Target: a bacterial cyclic nucleotide-binding domain-containing protein.

Target sequence: MTAPKGFHSSDLFSKLTVDEIKRLDEVSFTKDFAEGESVFEFNQACSHLYMLMEGTVHLMLPSGDGQFDFAFAKVAKNEIFGLSSLMKSPRYTAAARSMTSSRVLMIEADPLIKILEQNQVVGFDIINAVSRIYYHRYLSMLRKLKDIVDHALEIE

Starting minibinder: MKNFKYLKEAIEILEGEKFEKLYKKISENRSDGFYDFPELFEDIPEIINSPDEEEAEKILKKLKEKYEKLLKEFGI

Here is the predicted structure of the unmutated complex.
């Protein structure tokens, strides 16, 4: 089996040197997740950045009563998720669930951060891109929540 | 559970024009590559998962305090 294509073909990591990609590859592996399996839980300590290679993953918030999950985003193929691992957050701010049998590239966050810090020009560009993805996902979540909350308050 | 009114207020802060200005200023003045704005968004799931109104209100208050501190820091 050849090395995963995910981060090698990704625009996000395209400016890293051959040596940096090799180091990244050494702290990365793919894992298969079954339908319904959690990739990570809400409030779980951050450990990895993830990229969807095959299948379907949804990002979710748990409900206040613990019985309902609010899905707010669908992760696209070759798209990164678990972005809290590269932000100033010790824990994931959403849950990620495999909705079908899925294959996910897992990149250890701490070594990734070290690689980015050692190449500050490229590392800064990558962190800015991650921040923009995080911001837009959260705005999308807020808009969906706003619709739900506004509807609930109007029924009164 | 009456968390909806506290959740609504938090959403209005984070989706508002003033917050958008704050986000842009933080992005322009990024100094360490990692920013505090995820910390503001972290309060949304905490409000959703609050067991009662008292806890939801405490979290909203903390969000407002962090937000006001950042507004002052960036001159908004």
């Amino acid at each position: 089996m050849t090395a995963p294509k995910g981060f090698h073909s990704s625009d996000l990591f395209s400016k890293l040197t051959v040596d940096e990609i090799k180091r990244l590859d050494e702290v990365s592996f793919t894992k298969d997740f079954a339908e319904g399996e959690s990739v990570f839980e809400f409030n779980q300590a951050c450990s990895h950045l993830y990229m969807l290679m095959e299948g379907t993953v949804h990002l979710m918030l748990p409900s206040g009563d613990g019985q309902f999950d609010f899905a707010f985003a669908k992760v696209a193929k070759n798209e990164i998720f678990g972005l809290s691992s590269l932000m100033k957050s010790p824990r994931y701010t959403a849950a990620a669930r495999s909705m079908t049998s899925s294959r996910v590239l897992m990149i250890e966050a701490d070594p990734l951060i070290k690689i980015l810090e050692q190449n500050q020009v490229v590392g800064f560009d990558i962190i800015n891109a991650v921040s923009r993805i995080y911001y837009h996902r959260y705005l999308s979540m807020l808009r969906k929540l706003k619709d739900i909350v506004d509807h609930a308050l109007e029924i009164e | 559970m009456k968390n909806f009114k506290y959740l609504k207020e938090a959403i209005e802060i984070l989706e508002g024009e003033k917050f958008e200005k704050l986000y842009k200023k933080i992005s322009e003045n990024r100094s360490d590559g990692f920013y505090d704005f995820p910390e503001l968004f972290e309060d949304i799931p905490e409000i959703i998962n609050s067991p009662d109104e008292e806890e939801a209100e405490k979290i909203l208050k903390k969000l407002k305090e962090k937000y006001e501190k950042l507004l002052k820091e960036f001159g908004i």

No binder here was made or assayed; all structures and binding effects are predictions.

## Step 1

L7N (helix 1) replaced a leucine touching target Val149. In helix 3, F37L and P45W replaced a phenylalanine against target Met87, Ser131, Tyr134 and Tyr135 and a proline against target Phe42 and Leu61. For predicted binding, the combination was detrimental. No reliable pose emerged to explain why, and the starting design remained the baseline.

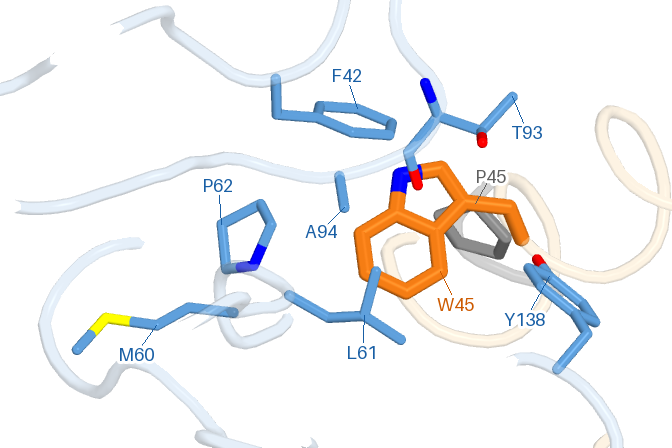
P45W overlaid on the earlier pose near target Phe42 and Leu61, with the old side chain gray, the new orange and target residues blue. The close-ups each come from a single predicted structure, whose polar contacts are dashed; the description keeps to bonds found in a majority of the models.

## Step 2

E15M (helix 1) replaced a glutamate salt-bridged to target Arg143 and Lys146. In helix 3, F41Q replaced a ring against target Tyr134, Tyr135 and Tyr138, and E46D a residue without steady contacts. Modelled binding was impaired, and the baseline stayed. The pose was uncertain, but losing aromatic packing may have hurt.

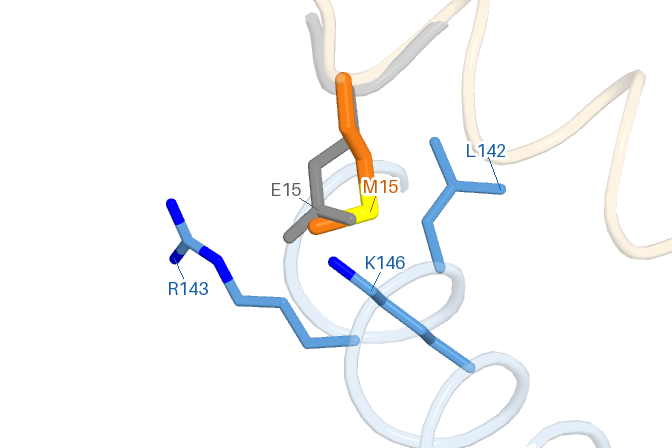
E15M overlaid on the earlier pose, beside target Leu142, Arg143 and Lys146.

## Step 3

D36E, E42R and I44T altered helix 3. Binder Asp36 had no steady partner, Glu42 hydrogen-bonded to target Ser89, and Ile44 touched target Met141 and Leu142. Carrying these mutations, the binder was predicted to bind worse than the baseline and was dropped. Its placement was too uncertain to suggest a cause.

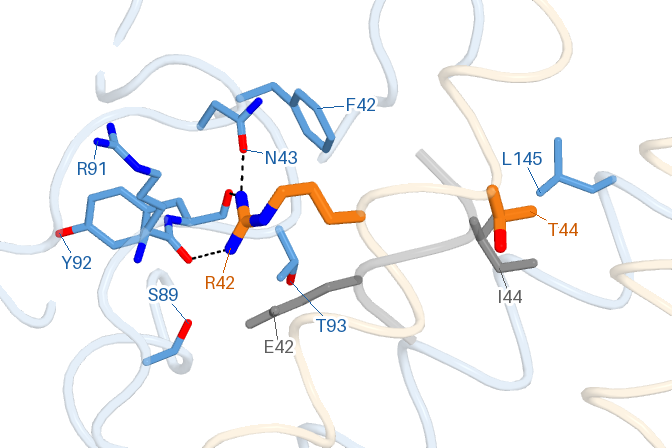
E42R and I44T with target Ser89, Arg91, Thr93 and Leu145.

## Step 4

F4E (helix 1) replaced a ring against target Val149, Ala152 and Leu153. For computed binding, it was roughly neutral and was not kept. The glutamate retained target Ala152 but approached the like-charged Glu156, suggesting a tolerant position.

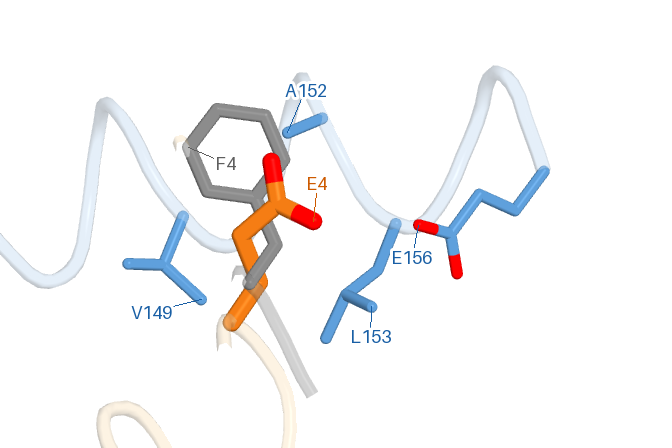
F4E with target Val149, Ala152, Leu153 and Glu156.

## Step 5

P38F (helix 3) replaced a proline touching target Met87 and Tyr134. Predicted binding was greatly improved, and this became the baseline. The phenylalanine kept those partners and added target Ser131 and Tyr135. It probably filled hydrophobic space that proline left open, and removing proline may also have steadied the helix.

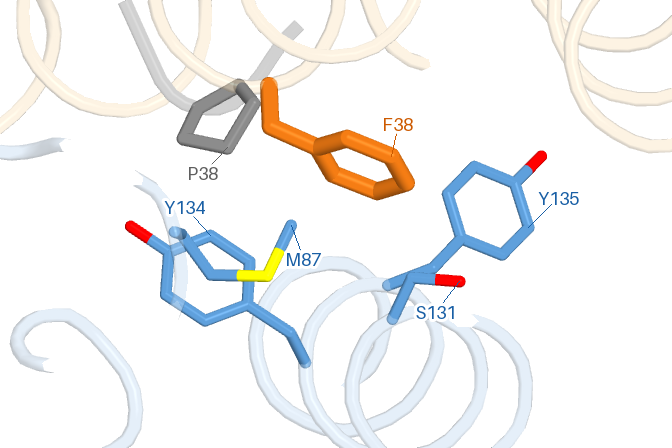
P38F with target Met87, Ser131, Tyr134 and Tyr135.

## Step 6

L7D replaced the leucine at target Val149. In helix 3, F34Y altered a ring against target Met87, Ile127 and Ser131, while F37Y and F41V altered rings sharing target Tyr135. The resulting binder was predicted to bind far worse than the baseline and was discarded. Without a dependable pose, added polarity and lost bulk were only possible causes.

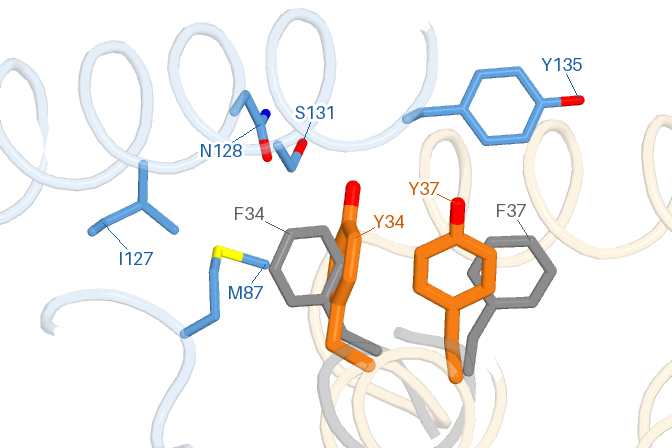
F34Y and F37Y overlaid on the earlier pose, near target Met87, Ile127 and Tyr135.

## Step 7

I11T (helix 1) replaced an isoleucine against target Leu142, Leu145 and Lys146, R30S a loop arginine against target Phe124, and P45L the proline at target Phe42 and Leu61. For modelled binding, the set was strongly detrimental and was dropped. Binder Leu45 reached target Met141, but Thr11 kept only target Leu142 and Ser30 had no steady partner. The lost packing probably outweighed any gain.

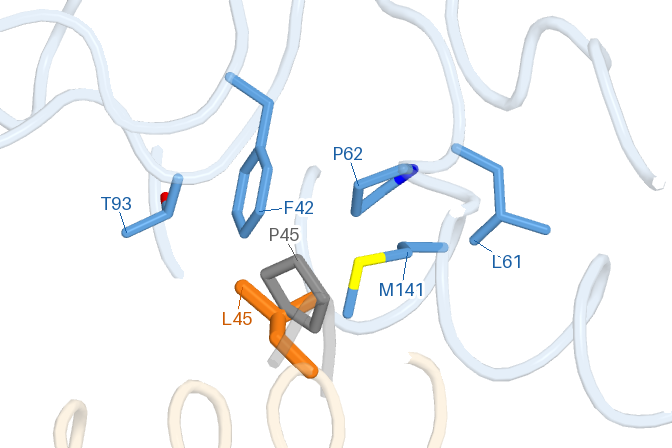
P45L with target Phe42, Leu61, Pro62, Thr93 and Met141.

## Step 8

E46I changed a helix 3 glutamate with no lasting target contact. Predicted binding was essentially preserved, and the baseline stayed. The isoleucine found no partner either, which likely explained the indifference.

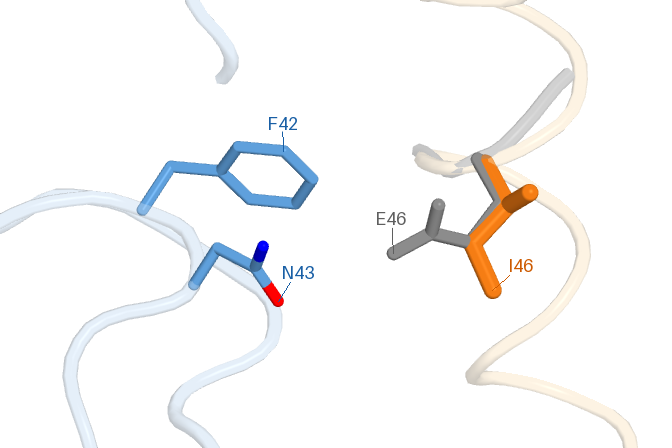
E46I with target Phe42 and Asn43.

## Step 9

E15L replaced a glutamate touching target Leu142 and paired with Lys146. S27L (helix 2) replaced a serine grazing target Asn128, and F34I the ring against target Met87, Ile127 and Ser131. Carrying these, the binder was predicted to bind better and became the baseline.

Binder Leu15 lay against target Leu142 and Arg143, Leu27 only brushed the surface, and Ile34 kept target Ser131. Binder Tyr23 gained hydrogen bonds to target Ser131 and the Arg132 backbone. Helix 2 may have settled closer, though no mutation could be credited alone.

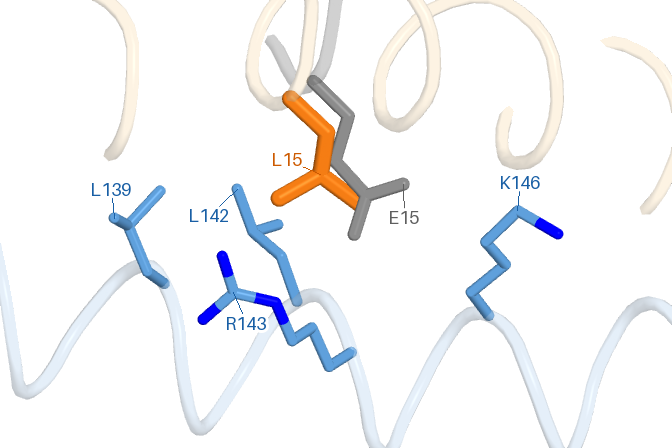
E15L with target Leu139, Leu142, Arg143 and Lys146.

## Step 10

L15F replaced the leucine at target Leu142 and Arg143, and Y23K (helix 2) the tyrosine at target Ser131, Arg132 and Tyr135. Y35N (helix 3) replaced a ring against target Met87 and Lys88, and E42Q the partner of target Ser89. For computed binding, the group was strongly detrimental and was discarded. No trustworthy pose resulted, though losing the tyrosine rings plausibly contributed.

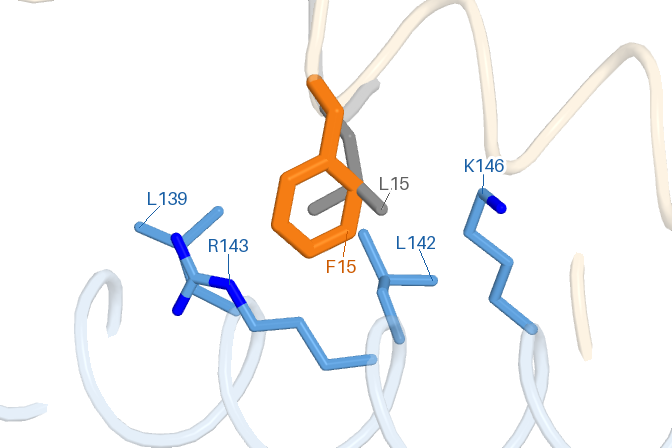
L15F overlaid on the earlier pose, near target Leu139, Leu142 and Arg143.

## Step 11

In helix 1, K8R replaced a lysine contacting target Val149, Asp150 and Leu153, and E12D an unengaged glutamate. Y23F altered the tyrosine hydrogen-bonded to target Ser131 and Arg132, and P45I the proline at target Phe42 and Leu61. Predicted binding was improved, and all four entered the baseline.

Binder Arg8 kept the lysine's contacts, and Asp12 formed a salt bridge with target Lys146. Binder Phe23 rested against target Ser131, Arg132 and Tyr135, and Ile45 against target Phe42, Pro62 and Thr93. Charge pairing and nonpolar packing may both have helped.

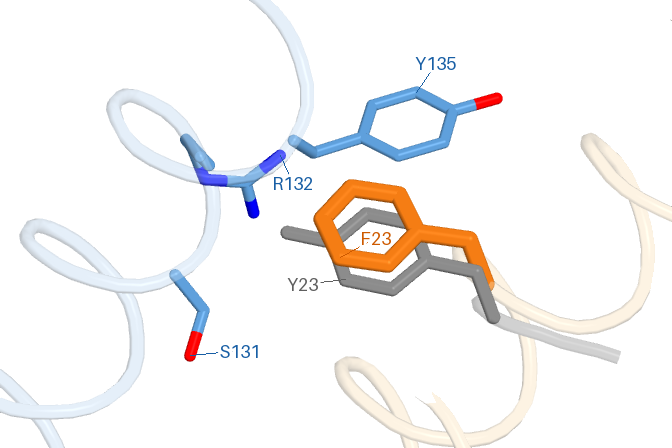
Y23F with target Ser131, Arg132 and Tyr135.

## Step 12

M1F replaced the terminal methionine at target Glu156, and F23Y the ring at target Ser131, Arg132 and Tyr135. F41S replaced a ring spanning target Tyr135, Tyr138 and Leu142, and E42Q the glutamate at target Ser89 and Thr93. This binder was expected to bind worse than the baseline and was dropped. Binder Gln42 kept its contacts, but Phe1 disengaged and Ser41 retained only target Tyr138, making lost packing a likely cause.

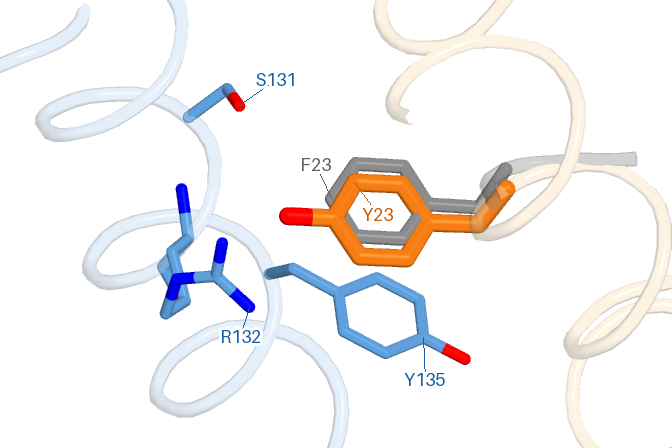
F23Y with target Ser131, Arg132 and Tyr135.

## Step 13

L15F replaced the leucine at target Leu142, F41T the ring across target Tyr135, Tyr138 and Leu142, and N49L (helix 3) an asparagine hydrogen-bonded to the target Gly64 backbone. For predicted binding, the set was detrimental and was not kept. Binder Phe15 gained contacts and Leu49 met target Phe42, but Thr41 held only target Tyr138. Binder Ile11 and Leu14 lost target Leu142, suggesting disturbed packing there.

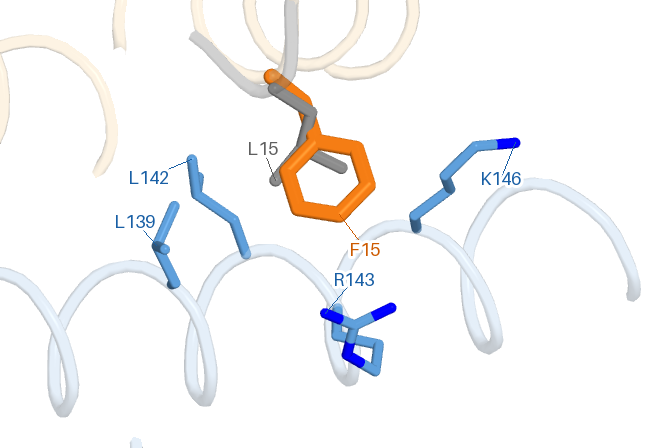
L15F with target Leu139, Leu142 and Lys146.

## Step 14

K24E (helix 2) replaced a lysine without steady contacts, I48V (helix 3) an isoleucine against target Leu145, and N49H the asparagine at target Gly64. Modelled binding was improved, giving a new baseline.

Binder Glu24 formed a salt bridge with target Arg132, and Val48 kept target Leu145. Binder His49 touched target Phe42 and Ser63 and hydrogen-bonded to the backbone of Pro62 and Gly64. The complementary charge and fuller loop contact were plausible contributors.

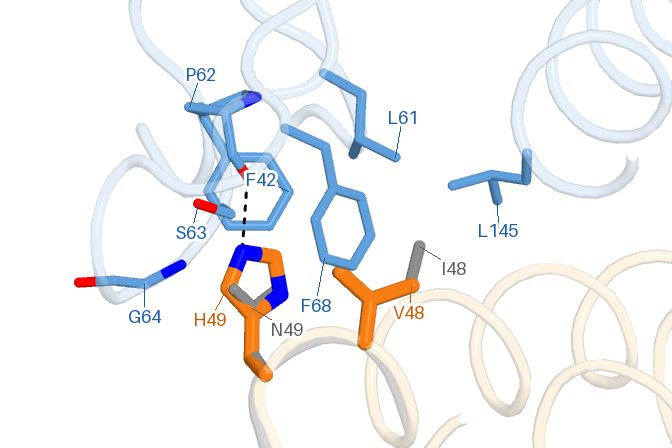
N49H and I48V with target Phe42, Pro62, Ser63, Gly64 and Leu145.

## Step 15

F4Y altered the ring at target Val149, Ala152 and Leu153, and F23Y the ring at target Ser131, Arg132 and Tyr135. Y35L replaced the tyrosine at target Met87 and Lys88, and V48A the valine at target Leu145. Carrying these, the binder was predicted to bind far worse than the baseline and was discarded.

Binder Tyr4 and Leu35 kept their partners, but Ala48 lost target Leu145, and binder Ile34 lost target Met87 and Ser131. Helix 3 may have loosened.

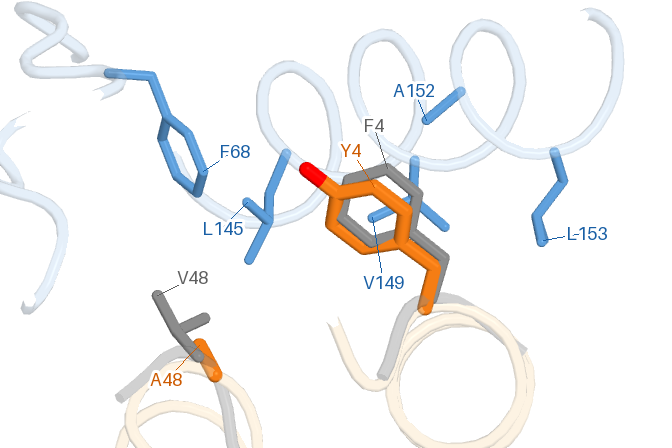
F4Y and V48A with target Phe68, Leu145, Val149 and Leu153.

## Step 16

R8S replaced the arginine along target Val149 and Leu153, and L27R the leucine at target Asn128 and Arg132. F38Y altered the ring among target Met87, Ser131, Tyr134, Tyr135 and Tyr138. For computed binding, the combination was strongly detrimental, and the baseline stayed.

Binder Arg27 and Tyr38 made new hydrogen bonds, but Ser8 only skimmed the target and Arg27 sat near target Arg132. Lost packing, charge repulsion or burial of a hydroxyl could each have contributed.

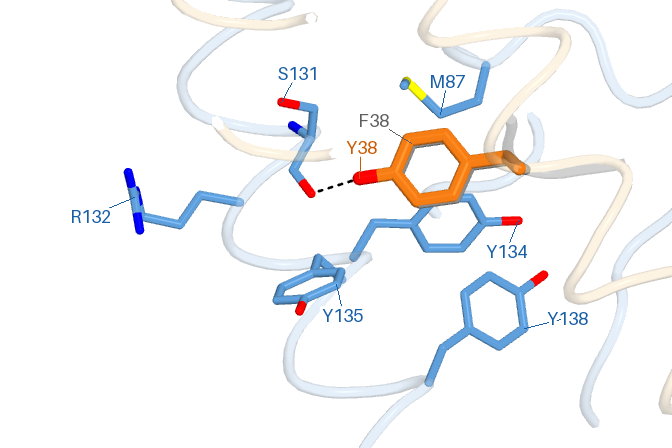
F38Y with target Met87, Ser131, Tyr134, Tyr135 and Tyr138.

## Overall best design

The step 14 design was best, with predicted binding far better than the start. It carried K8R, E12D, E15L, Y23F, K24E, S27L, F34I, P38F, P45I, I48V and N49H.

Final sequence: MKNFKYLREAIDILLGEKFEKLFEKILENRSDGIYDFFELFEDIIEIVHSPDEEEAEKILKKLKEKYEKLLKEFGI

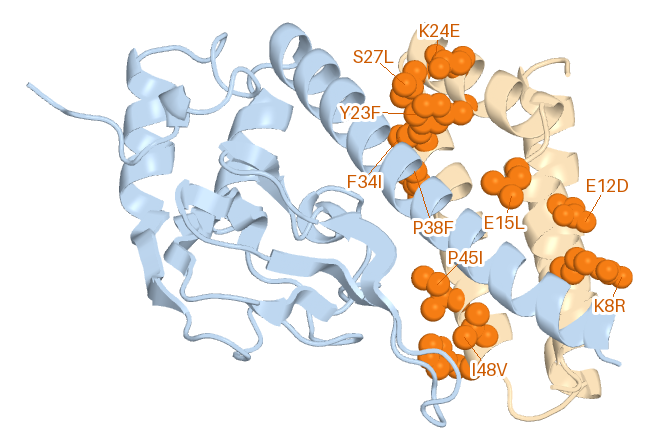
The final complex, with the target pale blue, the binder pale orange and side chains differing from the start as orange spheres.

## What the predictions favor

The predictions favor nonpolar coverage of the target helix from Ser131 to Leu153. Binder Phe38, between target Met87 and the helix's tyrosines, has the clearest support, as the only gain isolated by a single mutation. Binder Phe23, Phe37 and Phe41 extend this aromatic cluster, while Ile11, Leu14, Leu15, Ile44 and Val48 cover target Leu142 and Leu145.

Around that core, the favored design places acidic residues at binder positions 12 and 24, facing target Lys146 and Arg132. Binder Glu42, Ile45 and His49 engage the target's loops. Binder positions 4 and 46 each tolerated a change.

The predictions argue against shrinking binder Phe41, since every variant that did so fared worse. They also discourage trimming positions 8, 11 or 48, adding hydroxyls to the rings at 23 or 38, and placing positive charge beside target Arg132. These cautions are inferences from mutations made in groups.